Nanobody mutations against a Bet v I family protein

The target was a Bet v I/Major latex protein domain-containing protein from Pentapetalae.

Target sequence: MGVTSYVHESKTVVAPEKMFKALIIDSHNLIPKIAPEGIKNIVFIEGDGSVGSIKQTNFADGGHLKWMKHRIDAIDSEKLYCKYTLIESEPSFQKVECVVYEVKFEASGDGGCVCKMSSEYHSKEGVELEEEEIKKGKDKALGLFKVVEEHLIANPNY

Starting nanobody: QVQLVETGGGLVQPGGSLRLSCTASGFTFSDYFWNWVRQAPGKGLEWLSGIDDLLGAISYADSVKGRFTISRDNAKNTLYLQMNSLQPDDTAVYFCARSEFFDGLIASGRIDYWGQGTQVTVSS

Here is the predicted structure of the unmutated complex.
């Protein structure tokens, strides 16, 4: 039983408040519209988006992942901060108990934003996760961060 | 340079078995989601099975569940598909495919690389 952590920073010219709104607060409305090839819809199956809410991401048909559930553990719109935990998926994860994420959006001093994200992988008993394996995967991925960034640049009145 | 190479296709009689392999080069295999997808003559792509190492999840399409088994060998950078109880409607080109790791805000799950495919033909 162990905990493996990863931290990542991303920079954008988009203001931190807009990035926080798009990725955290309004994601259930926005993300399925701008990334439909990967994400079918996002719904709250419990709560309304406040602490304790459970958000289910339903992925597009014809892929490995069907859905994931995240519980909102903390949210602070003034500090542009959110903590949330991956608690369940289909197919079921066999190597981790959960993954805890923290995300914070900070001004970069020229109108843009630095997004700081951490993830904590809580491995099941007898399972070893290597930090370097997690980092390699994340360093090469195109993320919803980039899709949202492009959309907000193209739609400045959002 | 990223390459995915499928092998193990061929002609097999109904009820038979085949094991497909997909060998990856140019990256560490455990960094991504891995999938098997097939395309029957005149048909669209049909996703069959997927595996990820990080979360330890495996999935199958209903059409192959119980007959096909996905597995991997990280030391050999190789993905496998064991196909049992093959029937004529399993005839297709079989592809292995890589998709981005999906984790929080980082990946979309989109397939970004395809192998060349290997032909499987099931007939008497």

All structures and outcomes here were predicted by computer, and none was tested experimentally.

The first mutant combined I51F/L55S/D103G, and its predicted binding dropped far below that of the starting baseline. In CDR2, Ile51 had only grazed the target, while Leu55 had made backbone hydrogen bonds with target Gln94 and Lys95. In CDR3, Asp103 had hydrogen-bonded to target Tyr101 and Tyr121, a role glycine has no side chain to fill. The mutant could not be placed reliably, leaving the cause open.

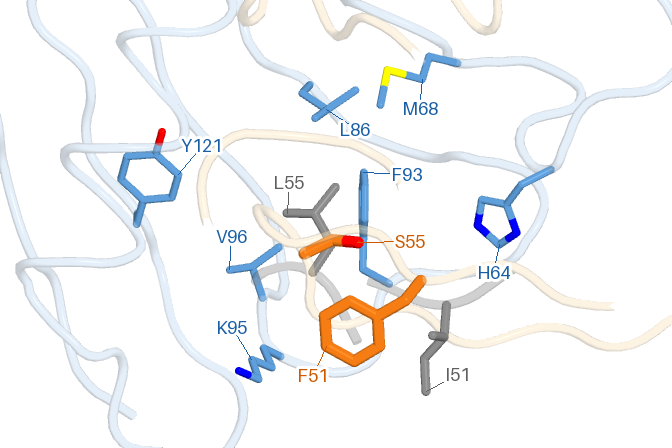
L55S and I51F are shown with old side chains in gray, new ones in orange, and target residues including His64, Lys95 and Tyr121 in blue. Throughout, dashed lines are the polar contacts of just the one model drawn; a bond that most other predictions lack is treated as absent in the text.

For F33R/G56I, the computed binding outlook was strongly negative. Phe33 in CDR1 had rested against target His64 and Leu65, and Gly56 in CDR2 had skimmed the target's Ser92 to Lys95 loop. No dependable pose emerged, but losing the aromatic ring or crowding that loop may have hurt.

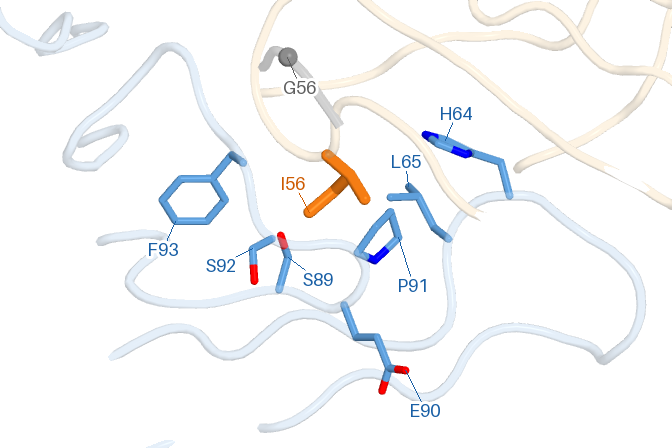
G56I is overlaid on the earlier design's pose, near target Pro91, Ser92 and Phe93.

E100D/G109S, both in CDR3, was expected to strengthen the complex greatly. Glu100 had hardly reached target Ala141, whereas the shorter aspartate formed a salt bridge with target Lys140. Gly109 had lacked a stable contact, but serine settled against target Phe59 and Leu65. The pose also shifted, and neither mutation could be credited alone. Both entered the baseline.

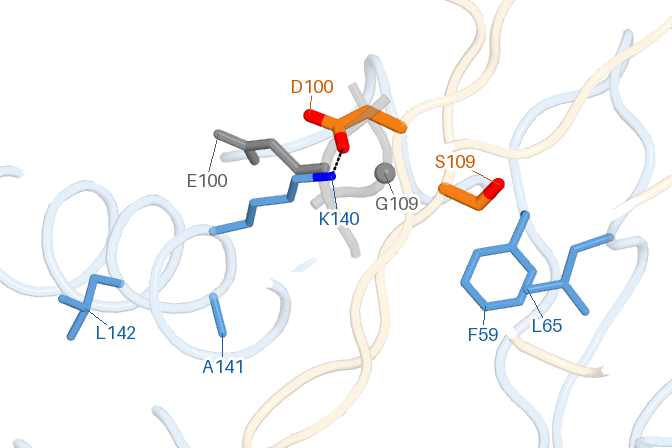
G109S and E100D appear with target Phe59, Leu65 and Lys140.

The modelled verdict on A57S/D103Q/L105F was highly unfavorable. Ser57 in CDR2 added a hydrogen bond to target His64, but Gln103 lost the aspartate's bonds to target His70 and Tyr101. In CDR3, Leu105 had nestled among hydrophobic target residues including Leu23, Met117 and Phe145. Phenylalanine, perhaps too bulky there, made only a backbone hydrogen bond to target Tyr84.

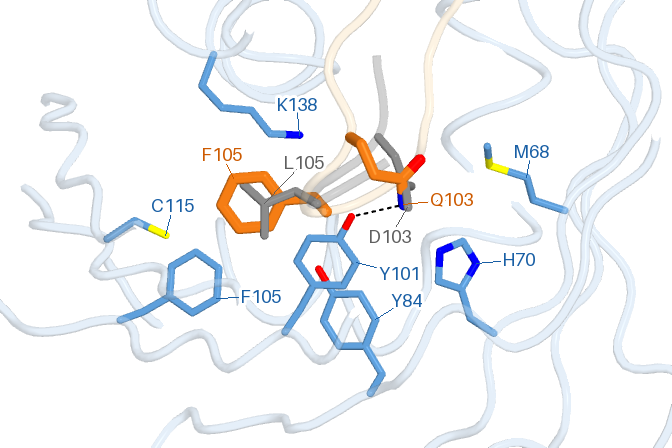
L105F and D103Q appear with target His70, Tyr84 and Tyr101.

According to the prediction, L55Y/A57D/L105D probably impaired recognition severely. Binder Leu55 had leaned on target Phe93, and binder Ala57 on target Pro91. No trustworthy pose remained to inspect, but replacing Leu105 with a charged residue would plausibly be costly in such oily surroundings.

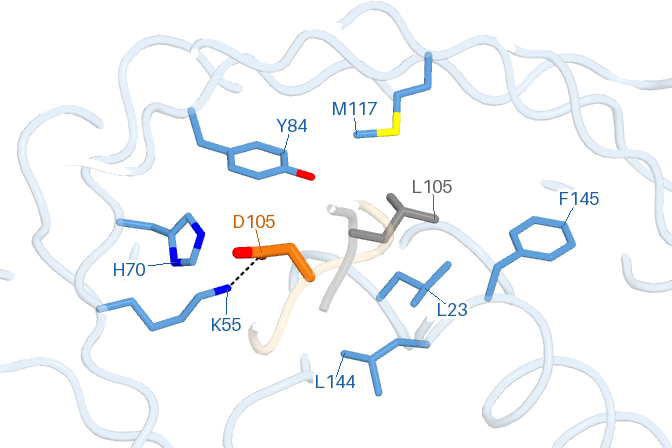
L105D is drawn with target Leu23, Met117 and Phe145.

With A57Q alone, predicted binding fell steeply. Glutamine kept alanine's contact with target Pro91 and added hydrogen bonds to that residue's backbone and to target Ser89. However, the nanobody moved: its Asn35 and Asp52 lost contacts with target His64, and its Asp53 approached the like-charged target Glu133. The longer side chain seemed to gain locally at the expense of the wider fit.

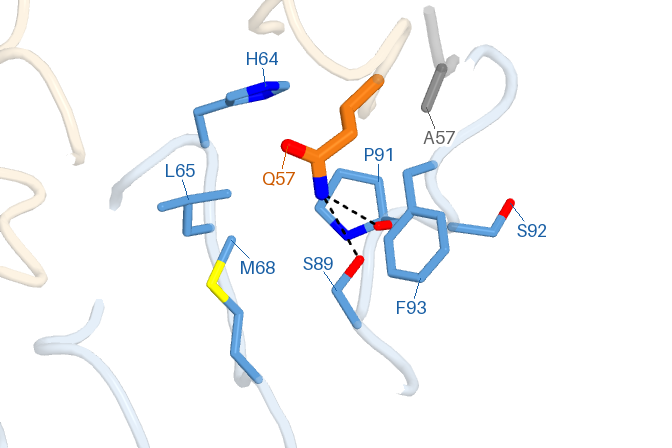
A57Q is shown beside target Ser89, Pro91 and Phe93.

The computed outlook for G50L/S108V/R110N was very poor. Gly50 in CDR2 had lain at the edge of target His64. In CDR3, Ser108 had made only glancing contacts, and Arg110 had packed against target Glu37 and Gly38. Added bulk or the missing arginine could have been responsible, but the pose was too uncertain to tell.

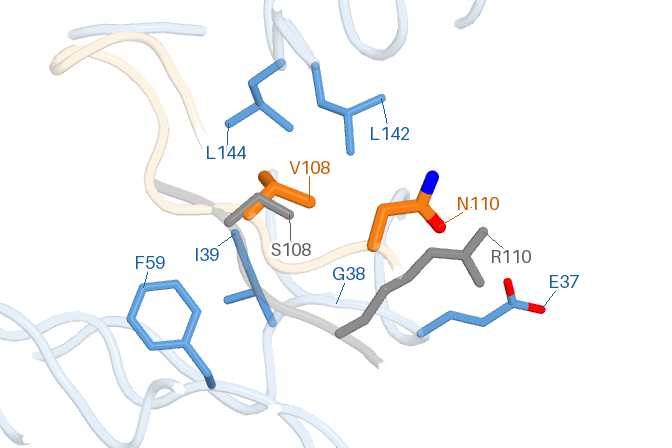
S108V and R110N appear with target Glu37, Gly38 and Phe59.

G56E/F102W was expected to weaken the complex substantially. Glu56 reached target Lys95, which glycine had only brushed. In CDR3, Phe102 had lain against target Lys140, Ala141 and Leu144, and the larger tryptophan extended to target Met117 and Phe145. The pose changed, however, and hydrogen bonds from CDR1 to target Lys140 and His64 disappeared, possibly outweighing the extra packing.

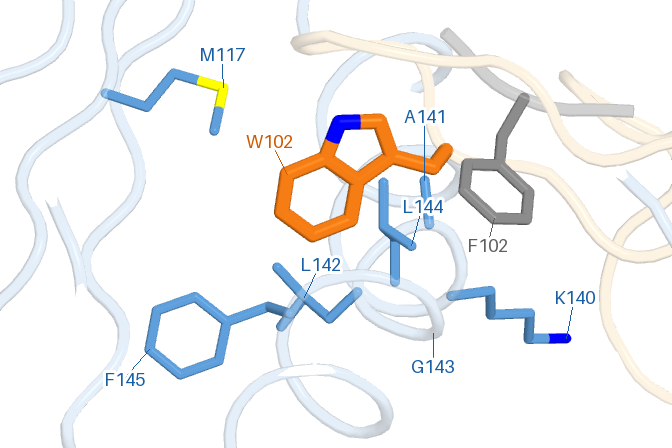
F102W is drawn with target Met117, Ala141, Leu144 and Phe145.

For S99E, the predicted verdict was favorable. Ser99 in CDR3 had held no lasting contact. Glutamate packed against target Gly63 and His64 and hydrogen-bonded to the backbone of target His64 and Leu65. Its length probably brought the carboxylate, a good partner for backbone amides, within reach of this loop. S99E joined the baseline.

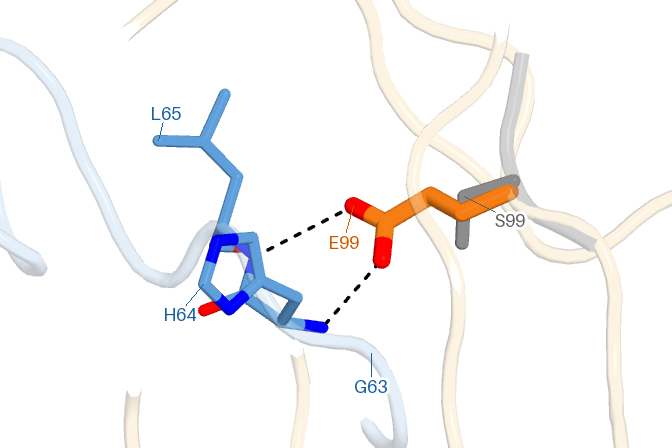
S99E is shown beside target Gly63, His64 and Leu65.

As modelled, F102P/R110G probably did great harm to recognition. Pro102 left the target's Lys140 to Leu144 stretch for its Phe59, Leu65 and Met68, while Gly110 gave up arginine's contacts with target Glu37 and Gly38. Proline restricts a backbone and glycine loosens it, so CDR3 may also have changed shape.

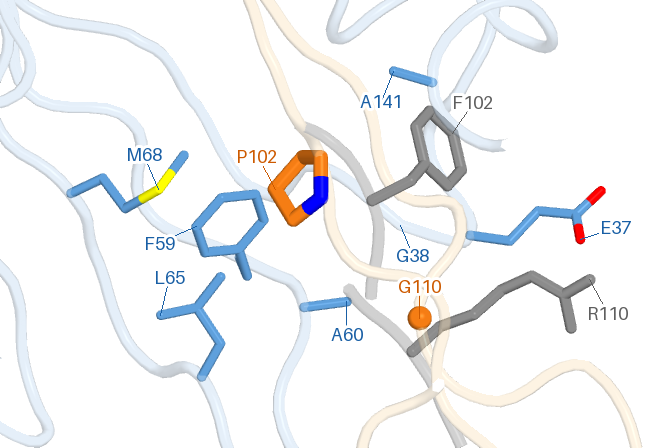
F102P and R110G appear with target Glu37, Gly38, Phe59 and Met68.

Given N35H/F101L, computed binding dropped sharply. Asn35 in CDR1 had hydrogen-bonded to the backbone of target His64, and Phe101 in CDR3 had covered target Leu65 and Met68. Both mutations thus altered residues holding the same region, though without a credible pose their effects remained unclear.

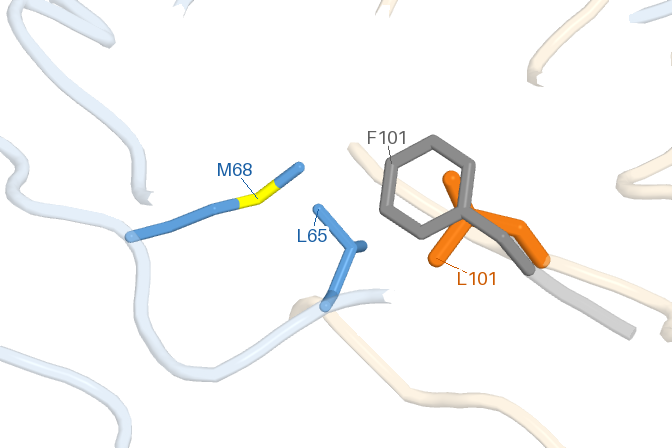
F101L is drawn with target Leu65 and Met68.

The predicted outlook for E99N was negative. Asparagine scarcely touched target Gly63 and His64 and lost glutamate's hydrogen bonds to the loop backbone. Together with the earlier serine, this suggested that a short polar residue was insufficient here, although length and charge were not tested separately.

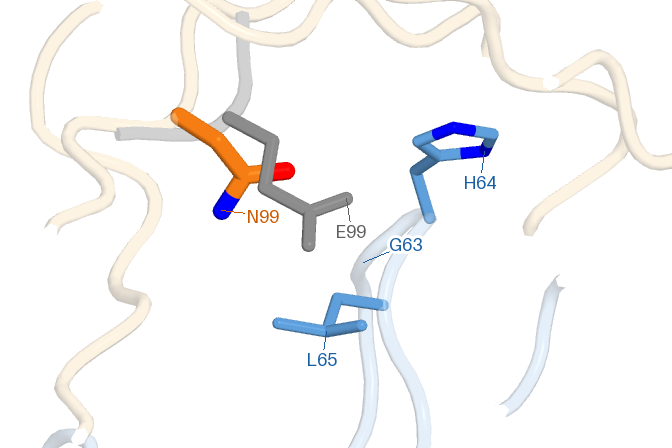
E99N is shown beside target Gly63, His64 and Leu65.

N35Y/D52T/L54Y was expected to leave the complex much weaker. In CDR2, Tyr54 gained packing with target Phe93 and a hydrogen bond to target Tyr121, where leucine had contributed little. But binder Tyr35 and Thr52 both lacked their predecessors' hydrogen bonds to target His64, which may have mattered more.

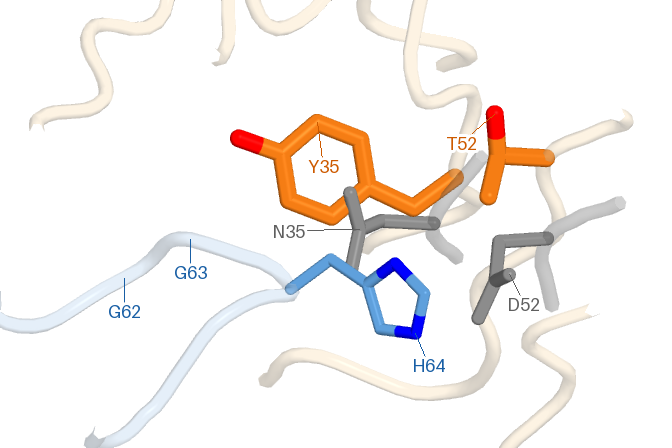
N35Y and D52T appear with target Gly62, Gly63 and His64.

On W34M/L54I/A57S, the modelled verdict was favorable. Met34 in CDR1 made no consistent contact, and tryptophan had made little. Ile54 now met target Lys136, which also gained a salt bridge from binder Asp100 and hydrogen bonds from the backbones of binder Asp31 and Phe101. Ser57 stayed on target Pro91 and bonded to the backbone of target Ser92, perhaps being small enough to fit where glutamine had not. The contributions could not be separated, and all three mutations entered the baseline.

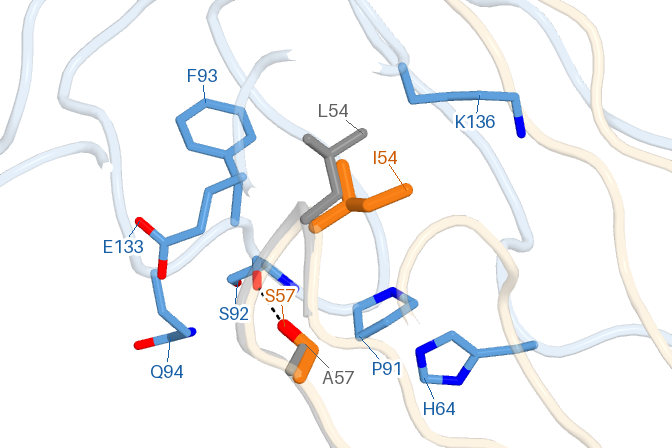
A57S and L54I appear with target Pro91, Ser92 and Lys136.

By the prediction, I58L/I106L/S108I probably impaired recognition. Position 58 in CDR2 stayed peripheral. In CDR3, Leu106 kept isoleucine's contacts with target Leu23, Ile31 and Leu144, and Ile108 spread from target Ile39 to Gly38 and Leu144. These local contacts did not explain the decline, though the loss of interactions with target Lys136 elsewhere might have.

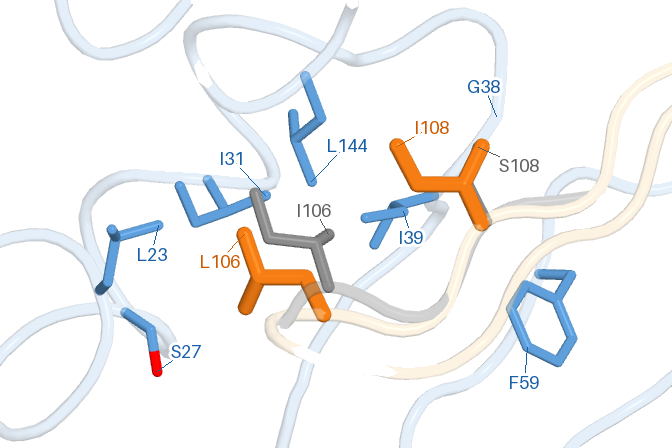
I106L and S108I are drawn with target Leu23, Ile31, Ile39 and Leu144.

With F102D, predicted binding dropped. Aspartate stayed against target Lys140 and hydrogen-bonded to the backbone of target Ala141, but lost the ring's packing with target Gly143 and Leu144. Contacts with target Lys136 also fell away. A small charged group was apparently a poor substitute on this partly hydrophobic surface.

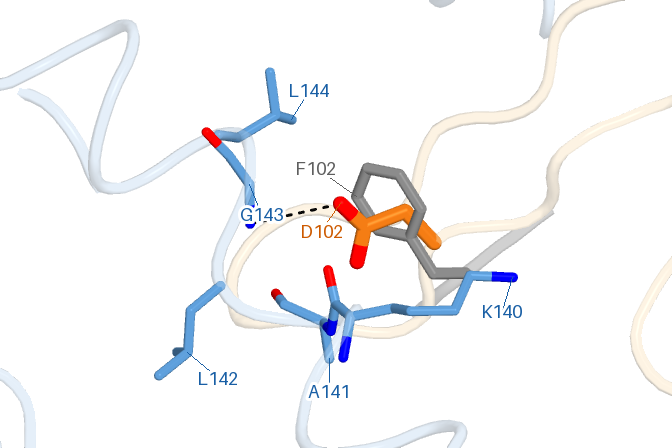
F102D is shown beside target Lys140, Ala141 and Leu144.

The best design overall carried W34M/L54I/A57S/S99E/E100D/G109S and was predicted to bind far better than the start, with a confidently modelled interface.

Final sequence: QVQLVETGGGLVQPGGSLRLSCTASGFTFSDYFMNWVRQAPGKGLEWLSGIDDILGSISYADSVKGRFTISRDNAKNTLYLQMNSLQPDDTAVYFCAREDFFDGLIASSRIDYWGQGTQVTVSS

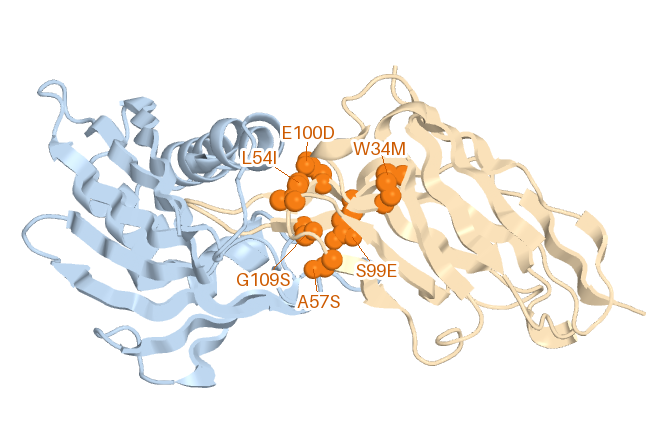
The final complex is shown with the target in pale blue, the nanobody in pale orange and the mutated side chains as orange spheres.

The predictions favored a binder that surrounded the target's His64 loop, with aromatic packing from its own Phe33, Phe101 and framework Trp47, and hydrogen bonds from its Asn35, Asp52 and Ser59. Glutamate at binder position 99 strengthened that modelled grip and was the only gain traced to a single mutation. In CDR3, they also favored aliphatic Leu105 and Ile106 near target Leu23, Phe102 against target Leu144, and Asp103 bonded to target His70 and Tyr101. Other preferences came in groups: an acidic Asp100 near the target's lysines with a small Ser109, and a branched Ile54 with Met34 and a compact Ser57.

The predictions argued against glutamine at binder position 57, short neutral residues at 99 and aspartate at 102. Less directly, the combined mutants warned against charge or extra bulk at 105 and against removing Asp103 or Arg110. New local contacts were often a poor trade when established ones around target His64 or Lys136 were lost.